A binder for this site on the putative regulatory protein DBX63_05955, from the Terrabacteria group, had to reconcile two kinds of chemistry. A helix presented both basic and acidic side chains, which are costly to bury without partners, while the neighbouring strands offered a largely hydrophobic surface.

The target sequence, possibly one domain of the protein, was: MAVRLVNVGFGNVVAASRIIAIVAPDSAPAKRVVQEARERSRLIDASHGRRTRAVVVMDSMHVVLSALQPETLAGRVAAETD

The starting antibody Fv was: VH: QVQLVQSGAEVKKPGSSVKVSCKASGYTFTRRDIHWVRQAPGQGLEWMGWIDPDDGKTQYNEKFKGRVTITADKSTSTAYMELSSLRSEDTAVYYCARDGFLGNYWGQGTTVTVSS VL: DIQMTQSPSSLSASVGDRVTITCKASQNVLIFVAWYQQKPGKAPKSLISSAFYLVSGVPSRFSGSGSGTDFTLTISSLQPEDFATYFCQQDYSSAWTFGQGTKVEIK

Predicted complex (target, then binder):
């Protein structure tokens, strides 16, 4: 059984079933989760220096910064596998 | 180890002001927001507001009608909450709390008693 | 404003019992719910963050679950030191709100 992967930008992929939240970067939870993840070496910067548009929270407490819009990522998470 | 140490208990008269301090240690003070929460005797927890110590940005609970002012001093790693025009219903324990993704940390509380 | 409604308001239990406390948010808060224990005269102590994360130093008999609007705190085997009041809190919004509390008393 294959793990379904979601592209979070620039060819970086995460397991779709392990995403527990996608929040806007200027939201209250985003600020808090990014800072904690950075301090604990659990921050994955997938924006490649571009403007962060989404903050992805993983069930491992890793946090992924993406240059993709939250709506784009949510659509990819919701998409049926082909 | 994250620690928030608050100033001592205060007894105040109606109409006066109180300023409670919250000295932070064990983390980088400017990296986390400080919230203020109060608890009246036998009551639940009531959020008052927060400050970002890095830039001084604040948000307040509208319930206090501009009576609350939250500030931070980076040089001493200390946050302050001032509540003005005190009333008897402001009698409560006042807490500072630092937010965090892996848990919020609370000060020991400061009892403020407002009596005529 | 996001309202947090706990149930029950109080319960009586014996040492060794499984205790379950629920919290309902008035709107979707994703996973951003924390649970606290408070004893008389003491500050709230964090137990669970982000619905499920056990805060460092908290015994493994405590667990949390839920997402969206419905959240649960579970104590798998109640110990004497667990008689206290428990609160849920949302931190999805920067304007925190708290449940009214659940008092856990010795039967």
């Amino acid at each position: 059984m294959a793990v379904r992967l979601v592209n979070v930008g620039f060819g970086n992929v995460v397991a779709a079933s392990r995403i527990i939240a996608i929040v806007a970067p200027d939201s209250a939870p985003a600020k808090r989760v990014v800072q904690e993840a950075r301090e604990r070496s659990r921050l994955i910067d997938a924006s490649h220096g571009r403007r962060t548009r989404a903050v992805v929270v993983m069930d491992s407490m890793h946090v992924v910064l993406s240059a993709l819009q939250p709506e784009t990522l949510a659509g990819r998470v919701a998409a049926e596998t082909d | 180890q994250v620690q928030l140490v608050q100033s001592g208990a205060e007894v105040k008269k109606p109409g006066s002001s109180v300023k409670v301090s919250c000295k932070a240690s064990g983390y980088t003070f400017t990296r986390r927001d400080i919230h203020w929460v109060r608890q009246a005797p036998g009551q639940g927890l009531e959020w008052m507001g927060w400050i970002d110590p890095d830039d001084g940005k604040t948000q307040y609970n509208e319930k206090f009608k501009g009576r609350v002012t939250i500030t931070a001093d980076k040089s001493t790693s200390t946050a302050y909450m001032e509540l003005s025009s005190l009333r008897s219903e402001d009698t409560a324990v006042y807490y500072c709390a630092r937010d965090g993704f892996l848990g919020n940390y609370w000060g020991q509380g400061t009892t403020v008693t407002v009596s005529s | 404003d996001i309202q947090m409604t706990q149930s029950p308001s109080s319960l009586s239990a014996s040492v060794g019992d499984r205790v379950t406390i629920t919290c309902k948010a008035s709107q979707n808060v994703l996973i951003f719910v924390a649970w606290y224990q408070q004893k008389p005269g003491k500050a709230p102590k964090s137990l669970i963050s982000s619905a499920f994360y056990l805060v460092s130093g908290v015994p493994s008999r405590f667990s949390g679950s839920g997402s969206g609007t419905d959240f649960t705190l579970t104590i798998s085997s109640l110990q004497p030191e667990d008689f206290a009041t428990y609160f849920c809190q949302q931190d999805y919004s920067s304007a925190w709100t708290f449940g009214q509390g659940t008092k856990v008393e010795i039967k």

All structures and binding outcomes here were computed, not measured. Binder residues carry H: or L: for the heavy or light chain, target residues have no prefix, and numbering is sequential along each chain.

In the starting model, H:Asp33 and H:Asp52 paired with the target's Lys31, and H:Asp99 and L:Asp91 with its Arg32. H:Phe101 and H:Leu102 lay between helix and strands, while L:Ile31, L:Phe32, L:Phe52 and L:Tyr53 covered nonpolar residues. A script chose the mutations, applying each set to the best design so far.

## Variant 1

With H:R31N in CDR-H1 and L:S94N in CDR-L3, the design was more likely to bind, by the model. H:Asn31 kept the arginine's packing against Gln35 and added a hydrogen bond to Glu39. L:Asn94 grazed Ala28, as serine had, and also Arg32. The new bond may have helped, but neither mutation was tested alone. Both were carried forward.

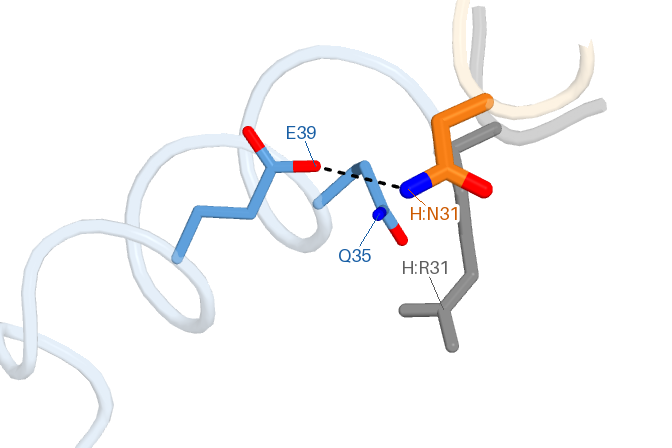
H:R31N beside Gln35 and Glu39, with the old side chain gray, the new one orange and target residues blue. Each close-up shows one of several predicted models, with close polar atoms joined by dashes; only those that persist from model to model count as bonds in the text.

## Variant 2

H:R32G, in CDR-H1, made predicted binding far less likely and was dropped. H:Arg32 had formed salt bridges with Glu36 and Glu39, whereas glycine only brushed Gln35. H:Arg98 picked up Glu39, apparently without making good the missing side chain.

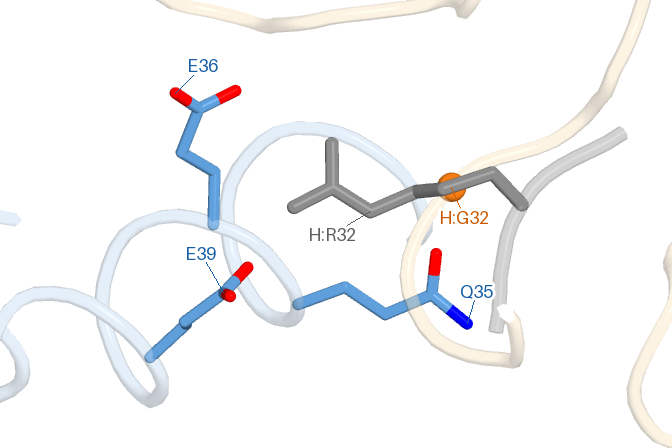
H:R32G with the target's Gln35, Glu36 and Glu39.

## Variant 3

The model judged H:R32Q with H:F101M far less likely to bind, and neither was kept. The pair removed the arginine's salt bridges and the CDR-H3 ring that lay against Val33, Val57 and Met61. No reliable placement emerged, so the new contacts and each mutation's share were unknown.

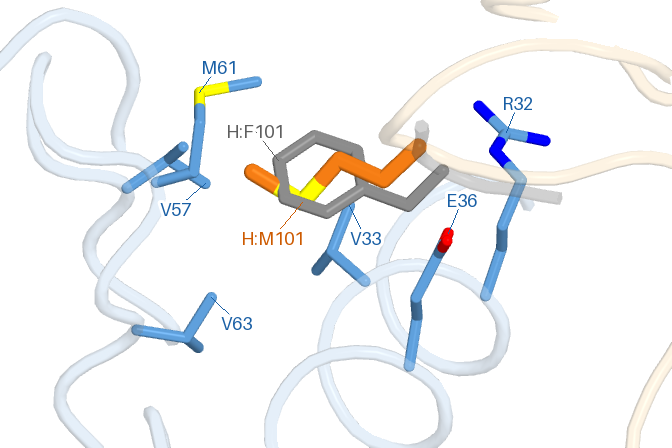
H:F101M among target residues including Val33, Val57 and Met61.

## Variant 4

H:R32I and L:Y92K together were rejected as far less likely to bind in the model. Isoleucine could not pair with Glu36 or Glu39 and scarcely reached Gln35. In CDR-L3, the tyrosine's packing on Pro29 gave way to a glancing lysine contact. Either loss could have mattered.

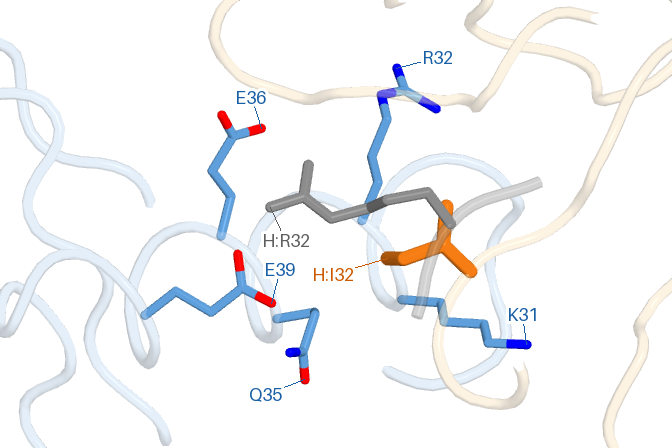
H:R32I facing the target helix around Gln35, Glu36 and Glu39.

## Variant 5

H:R32Y raised the modelled likelihood of binding and was retained. In place of the arginine's salt bridges, tyrosine lay along Gln35, Glu36 and Glu39 and hydrogen-bonded to Glu39. Meanwhile H:Arg98 paired with Glu36 and H:Gly100 gained a backbone hydrogen bond to Arg32, although H:Asp99 lost its salt bridge there. A ring with a polar tip seemed to suit this stretch of helix better than a flexible cation.

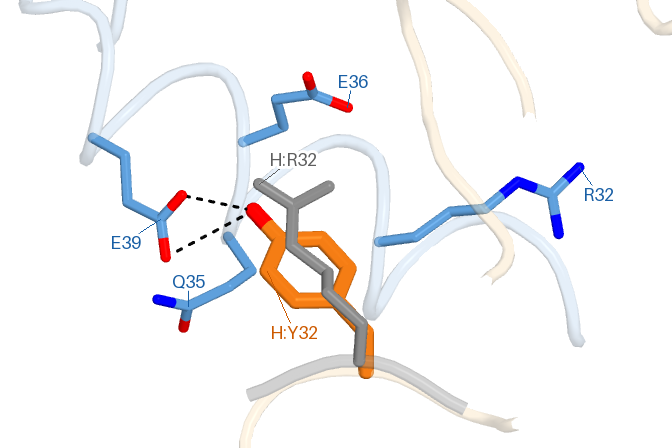
H:R32Y with the target's Arg32, Gln35, Glu36 and Glu39.

## Variant 6

Adding H:G103E in CDR-H3 and L:V55A in CDR-L2 gave a variant predicted to be more likely to bind, which became the best design so far. Where glycine had made no lasting contact, H:Glu103 formed a salt bridge with Arg40 and a backbone hydrogen bond to Glu36. The H:Asp99 bridge also returned. Neither L:Val55 nor L:Ala55 engaged the target steadily, so the contacts pointed to the glutamate, though no variant isolated it.

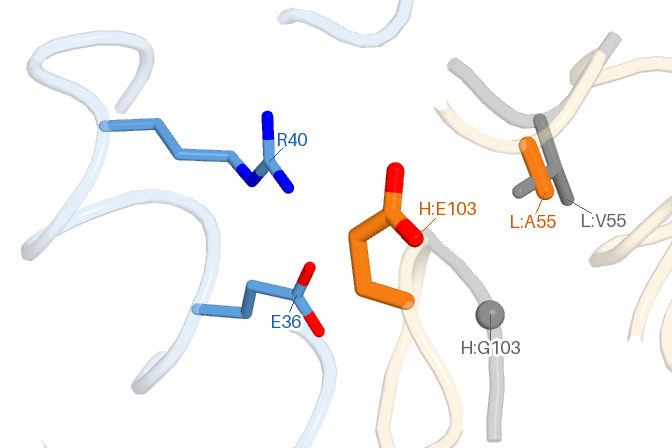
H:G103E and L:V55A, shown with Glu36 and Arg40.

## Variant 7

H:Y32H with L:F32Y was far less likely to bind, by the model, and was discarded. The complex could not be placed with confidence. Histidine may have fallen short of Glu39, or the added hydroxyl may have been unwelcome where L:Phe32 had met Val23, Pro29 and Val33.

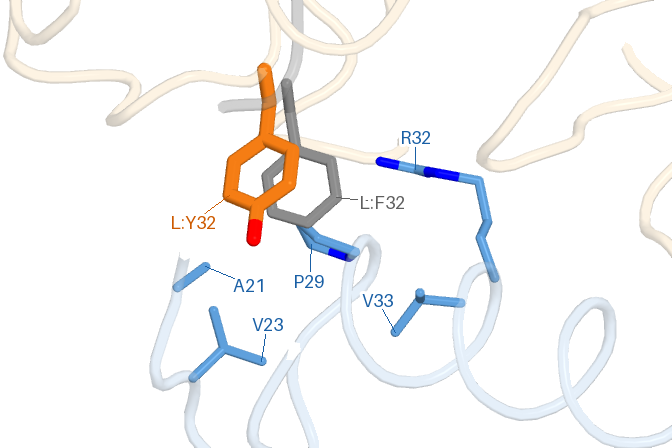
L:F32Y near target residues including Val23, Pro29 and Val33.

## Variant 8

L:V33L and the reversion L:N94S lowered the computed likelihood of binding and were not kept. Neither L:Val33 nor L:Leu33 made steady target contact, and serine lost only a faint touch on Arg32. Elsewhere the H:Asp99 salt bridge disappeared while H:Asn31 regained a bond to Glu39. These shifts did not clearly explain the result.

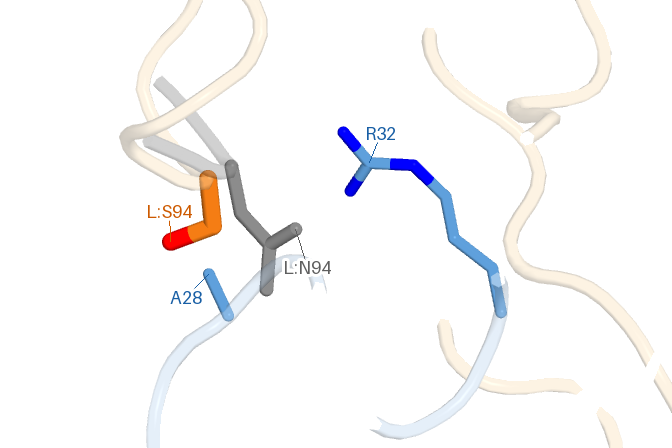
L:N94S beside the target's Ala28 and Arg32.

## Variant 9

After H:D33E in CDR-H1, binding was predicted to be less likely, so aspartate stayed. It had formed a salt bridge with Lys31, whereas glutamate held no steady contact. The charge was unchanged, suggesting that the extra methylene put the carboxylate out of position.

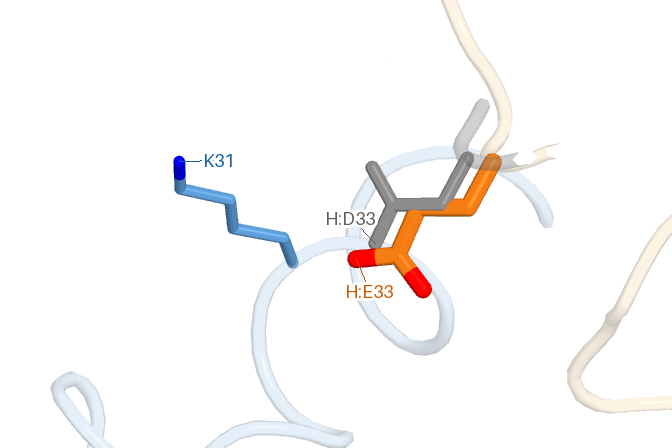
H:D33E with the target's Lys31.

## Variant 10

The model rated H:Y32W less likely to bind, and tyrosine remained. Tryptophan preserved the helix packing and the hydrogen bond to Glu39, and even reached Arg32. However, CDR-H3 lost the contacts of H:Asp99 with Arg32, H:Phe101 with Val63 and H:Glu103 with Glu36. The larger ring may have unsettled that loop.

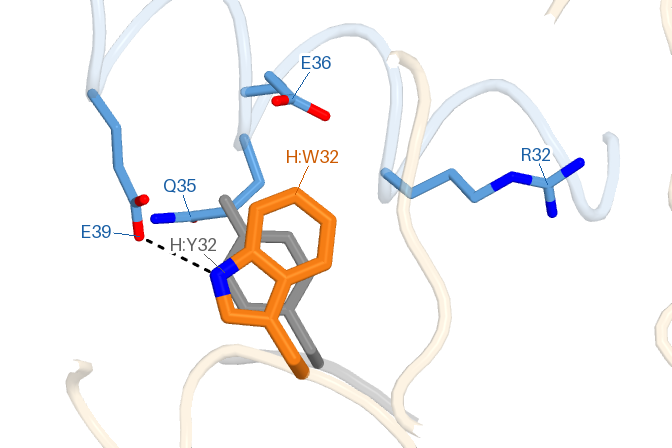
H:Y32W against Arg32, Gln35, Glu36 and Glu39.

## Variant 11

Combining H:F101S with L:F52Y made binding far less likely in the prediction, and both were set aside. No dependable pose was found. Serine presumably could not fill the phenylalanine's hydrophobic space, but the hydroxyl added in CDR-L2, where L:Phe52 had touched Ile20 and Met61, could also have contributed.

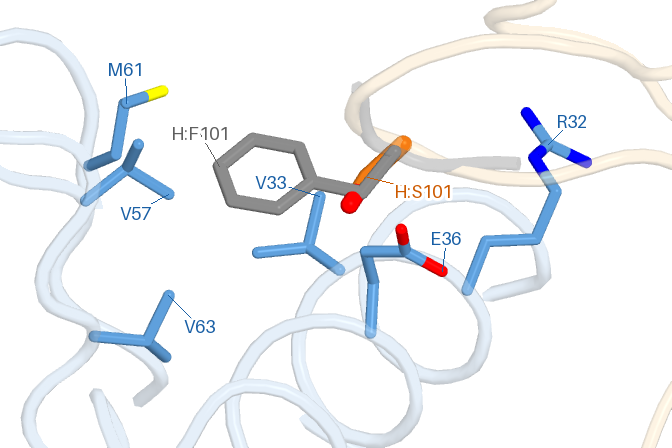
H:F101S amid target residues including Val33, Val57, Met61 and Val63.

## Variant 12

H:Y32W paired with H:F101H was computed to be far less likely to bind and went no further. Tryptophan made the same contacts as before. Histidine touched the helix but lost Val57, Met61, Val63 and the backbone hydrogen bond to Glu36. Since H:Y32W alone had cost less, the smaller, more polar ring probably added to the damage.

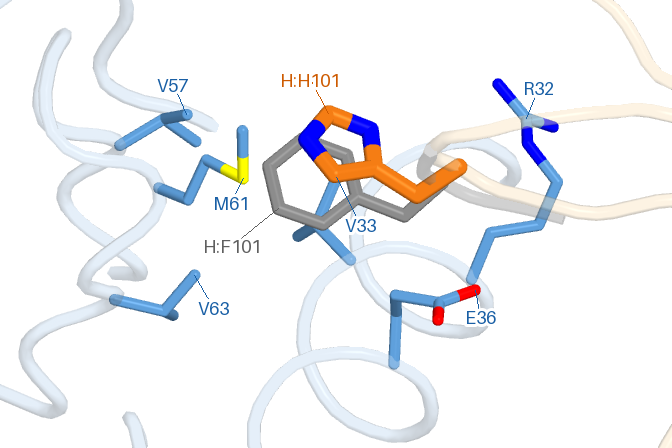
H:F101H with Arg32, Val33, Glu36, Val57, Met61 and Val63.

## Variant 13

H:L102K, in CDR-H3, left the design far less likely to bind, by the model, and was rejected. Lysine kept the backbone bond to Glu36 and contact with Arg40 and Met61, but no longer packed against Glu36. H:Glu103 lost its hold on Glu36 and Arg40, and H:Asp99 its salt bridge. A positive charge beside Arg40 plausibly disturbed this network.

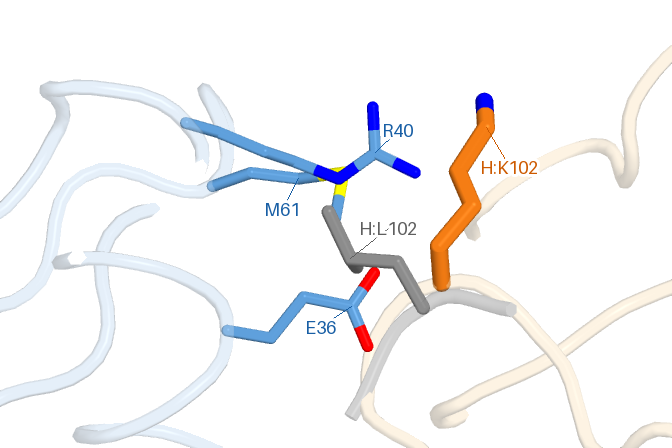
H:L102K beside Glu36, Arg40 and Met61.

## Variant 14

Predicted binding became far less likely with L:I31A in CDR-L1, so isoleucine was kept. It had spanned Ile20, Ala21 and Val57, while alanine reached only Ile20. Neighbouring residues took up Ala21, but the H:Asp99 and H:Glu103 salt bridges vanished, suggesting that nonpolar bulk here helped to seat the whole Fv.

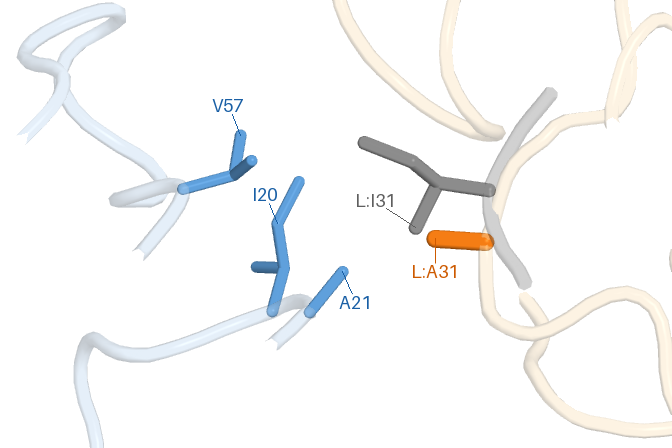
L:I31A with Ile20, Ala21 and Val57.

## Variant 15

The H:Y32T variant was far less likely to bind according to the model and was dropped. It yielded no trustworthy pose. Threonine retained a hydroxyl but probably lacked the length and flat surface with which tyrosine had covered the helix and reached Glu39.

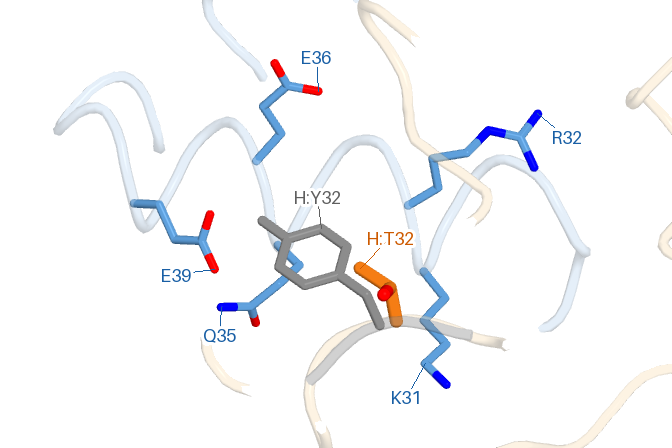
H:Y32T near target residues including Gln35, Glu36 and Glu39.

## Variant 16

L:F32M, in CDR-L1, sharply reduced the predicted likelihood of binding and was not adopted. Its contacts could not be assigned reliably. Because methionine is also nonpolar, Val23, Pro29 and Val33 appeared to favor the shape and rigidity of the phenyl ring.

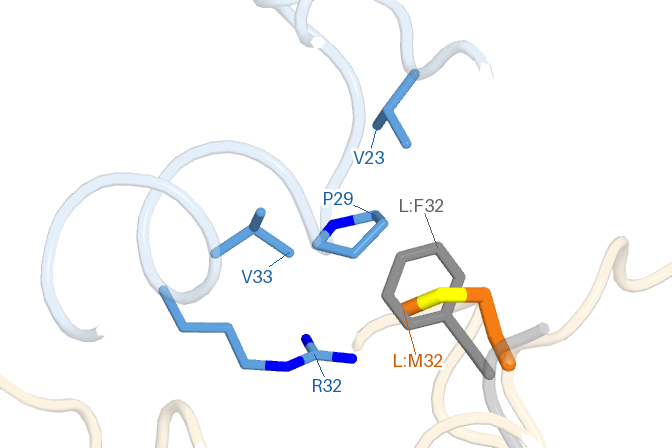
L:F32M laid onto the earlier design's pose, with Val23, Pro29, Arg32 and Val33.

## Variant 17

With H:G100W and L:F32D, the model found binding far less likely, and neither was carried forward. The pose was uncertain. Tryptophan may have crowded the spot where glycine's backbone had bonded to Arg32, while aspartate replaced a ring with a charge at a nonpolar patch. Their effects could not be separated.

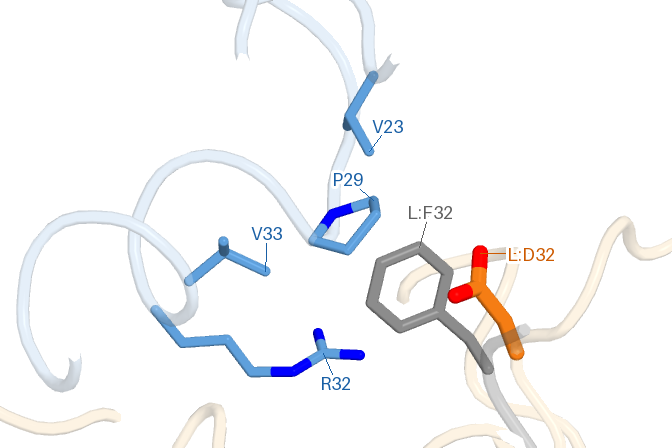
L:F32D superposed on the earlier design's pose, beside Val23, Pro29, Arg32 and Val33.

## The resulting design

The best design overall was variant 6, carrying H:R31N, H:R32Y, H:G103E, L:V55A and L:S94N. By the model, it was far more likely to bind than the starting Fv, and its interface was predicted with confidence.

Its sequence was: VH: QVQLVQSGAEVKKPGSSVKVSCKASGYTFTNYDIHWVRQAPGQGLEWMGWIDPDDGKTQYNEKFKGRVTITADKSTSTAYMELSSLRSEDTAVYYCARDGFLENYWGQGTTVTVSS VL: DIQMTQSPSSLSASVGDRVTITCKASQNVLIFVAWYQQKPGKAPKSLISSAFYLASGVPSRFSGSGSGTDFTLTISSLQPEDFATYFCQQDYSNAWTFGQGTKVEIK

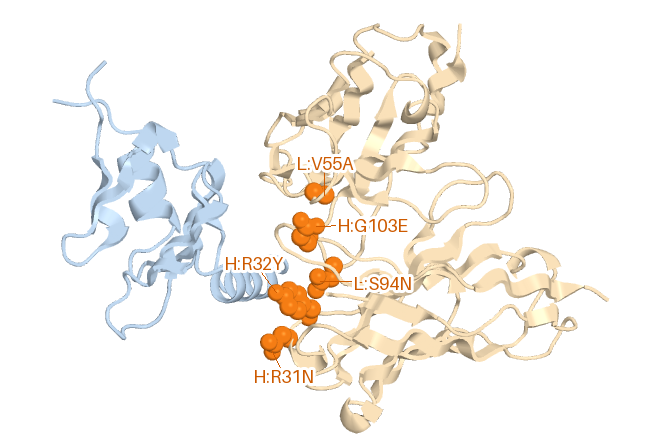
The final complex, with the target pale blue, the binder pale orange and side chains that differ from the start as orange spheres.

Along the helix, the predictions favored well-placed acids opposite the basic residues: H:Asp33 and H:Asp52 at Lys31, H:Asp99 and L:Asp91 at Arg32, and probably H:Glu103 at Arg40. Over Gln35, Glu36 and Glu39 they preferred H:Tyr32, which combined packing with a hydrogen bond, to both arginine and the bulkier tryptophan.

On the nonpolar surface, they favored phenyl rings at H:Phe101 and L:Phe32 and branched aliphatic side chains at H:Leu102 and L:Ile31. They argued against shrinking these residues or making them polar, against short side chains in place of H:Tyr32, against lengthening H:Asp33, and against a positive charge beside Arg40.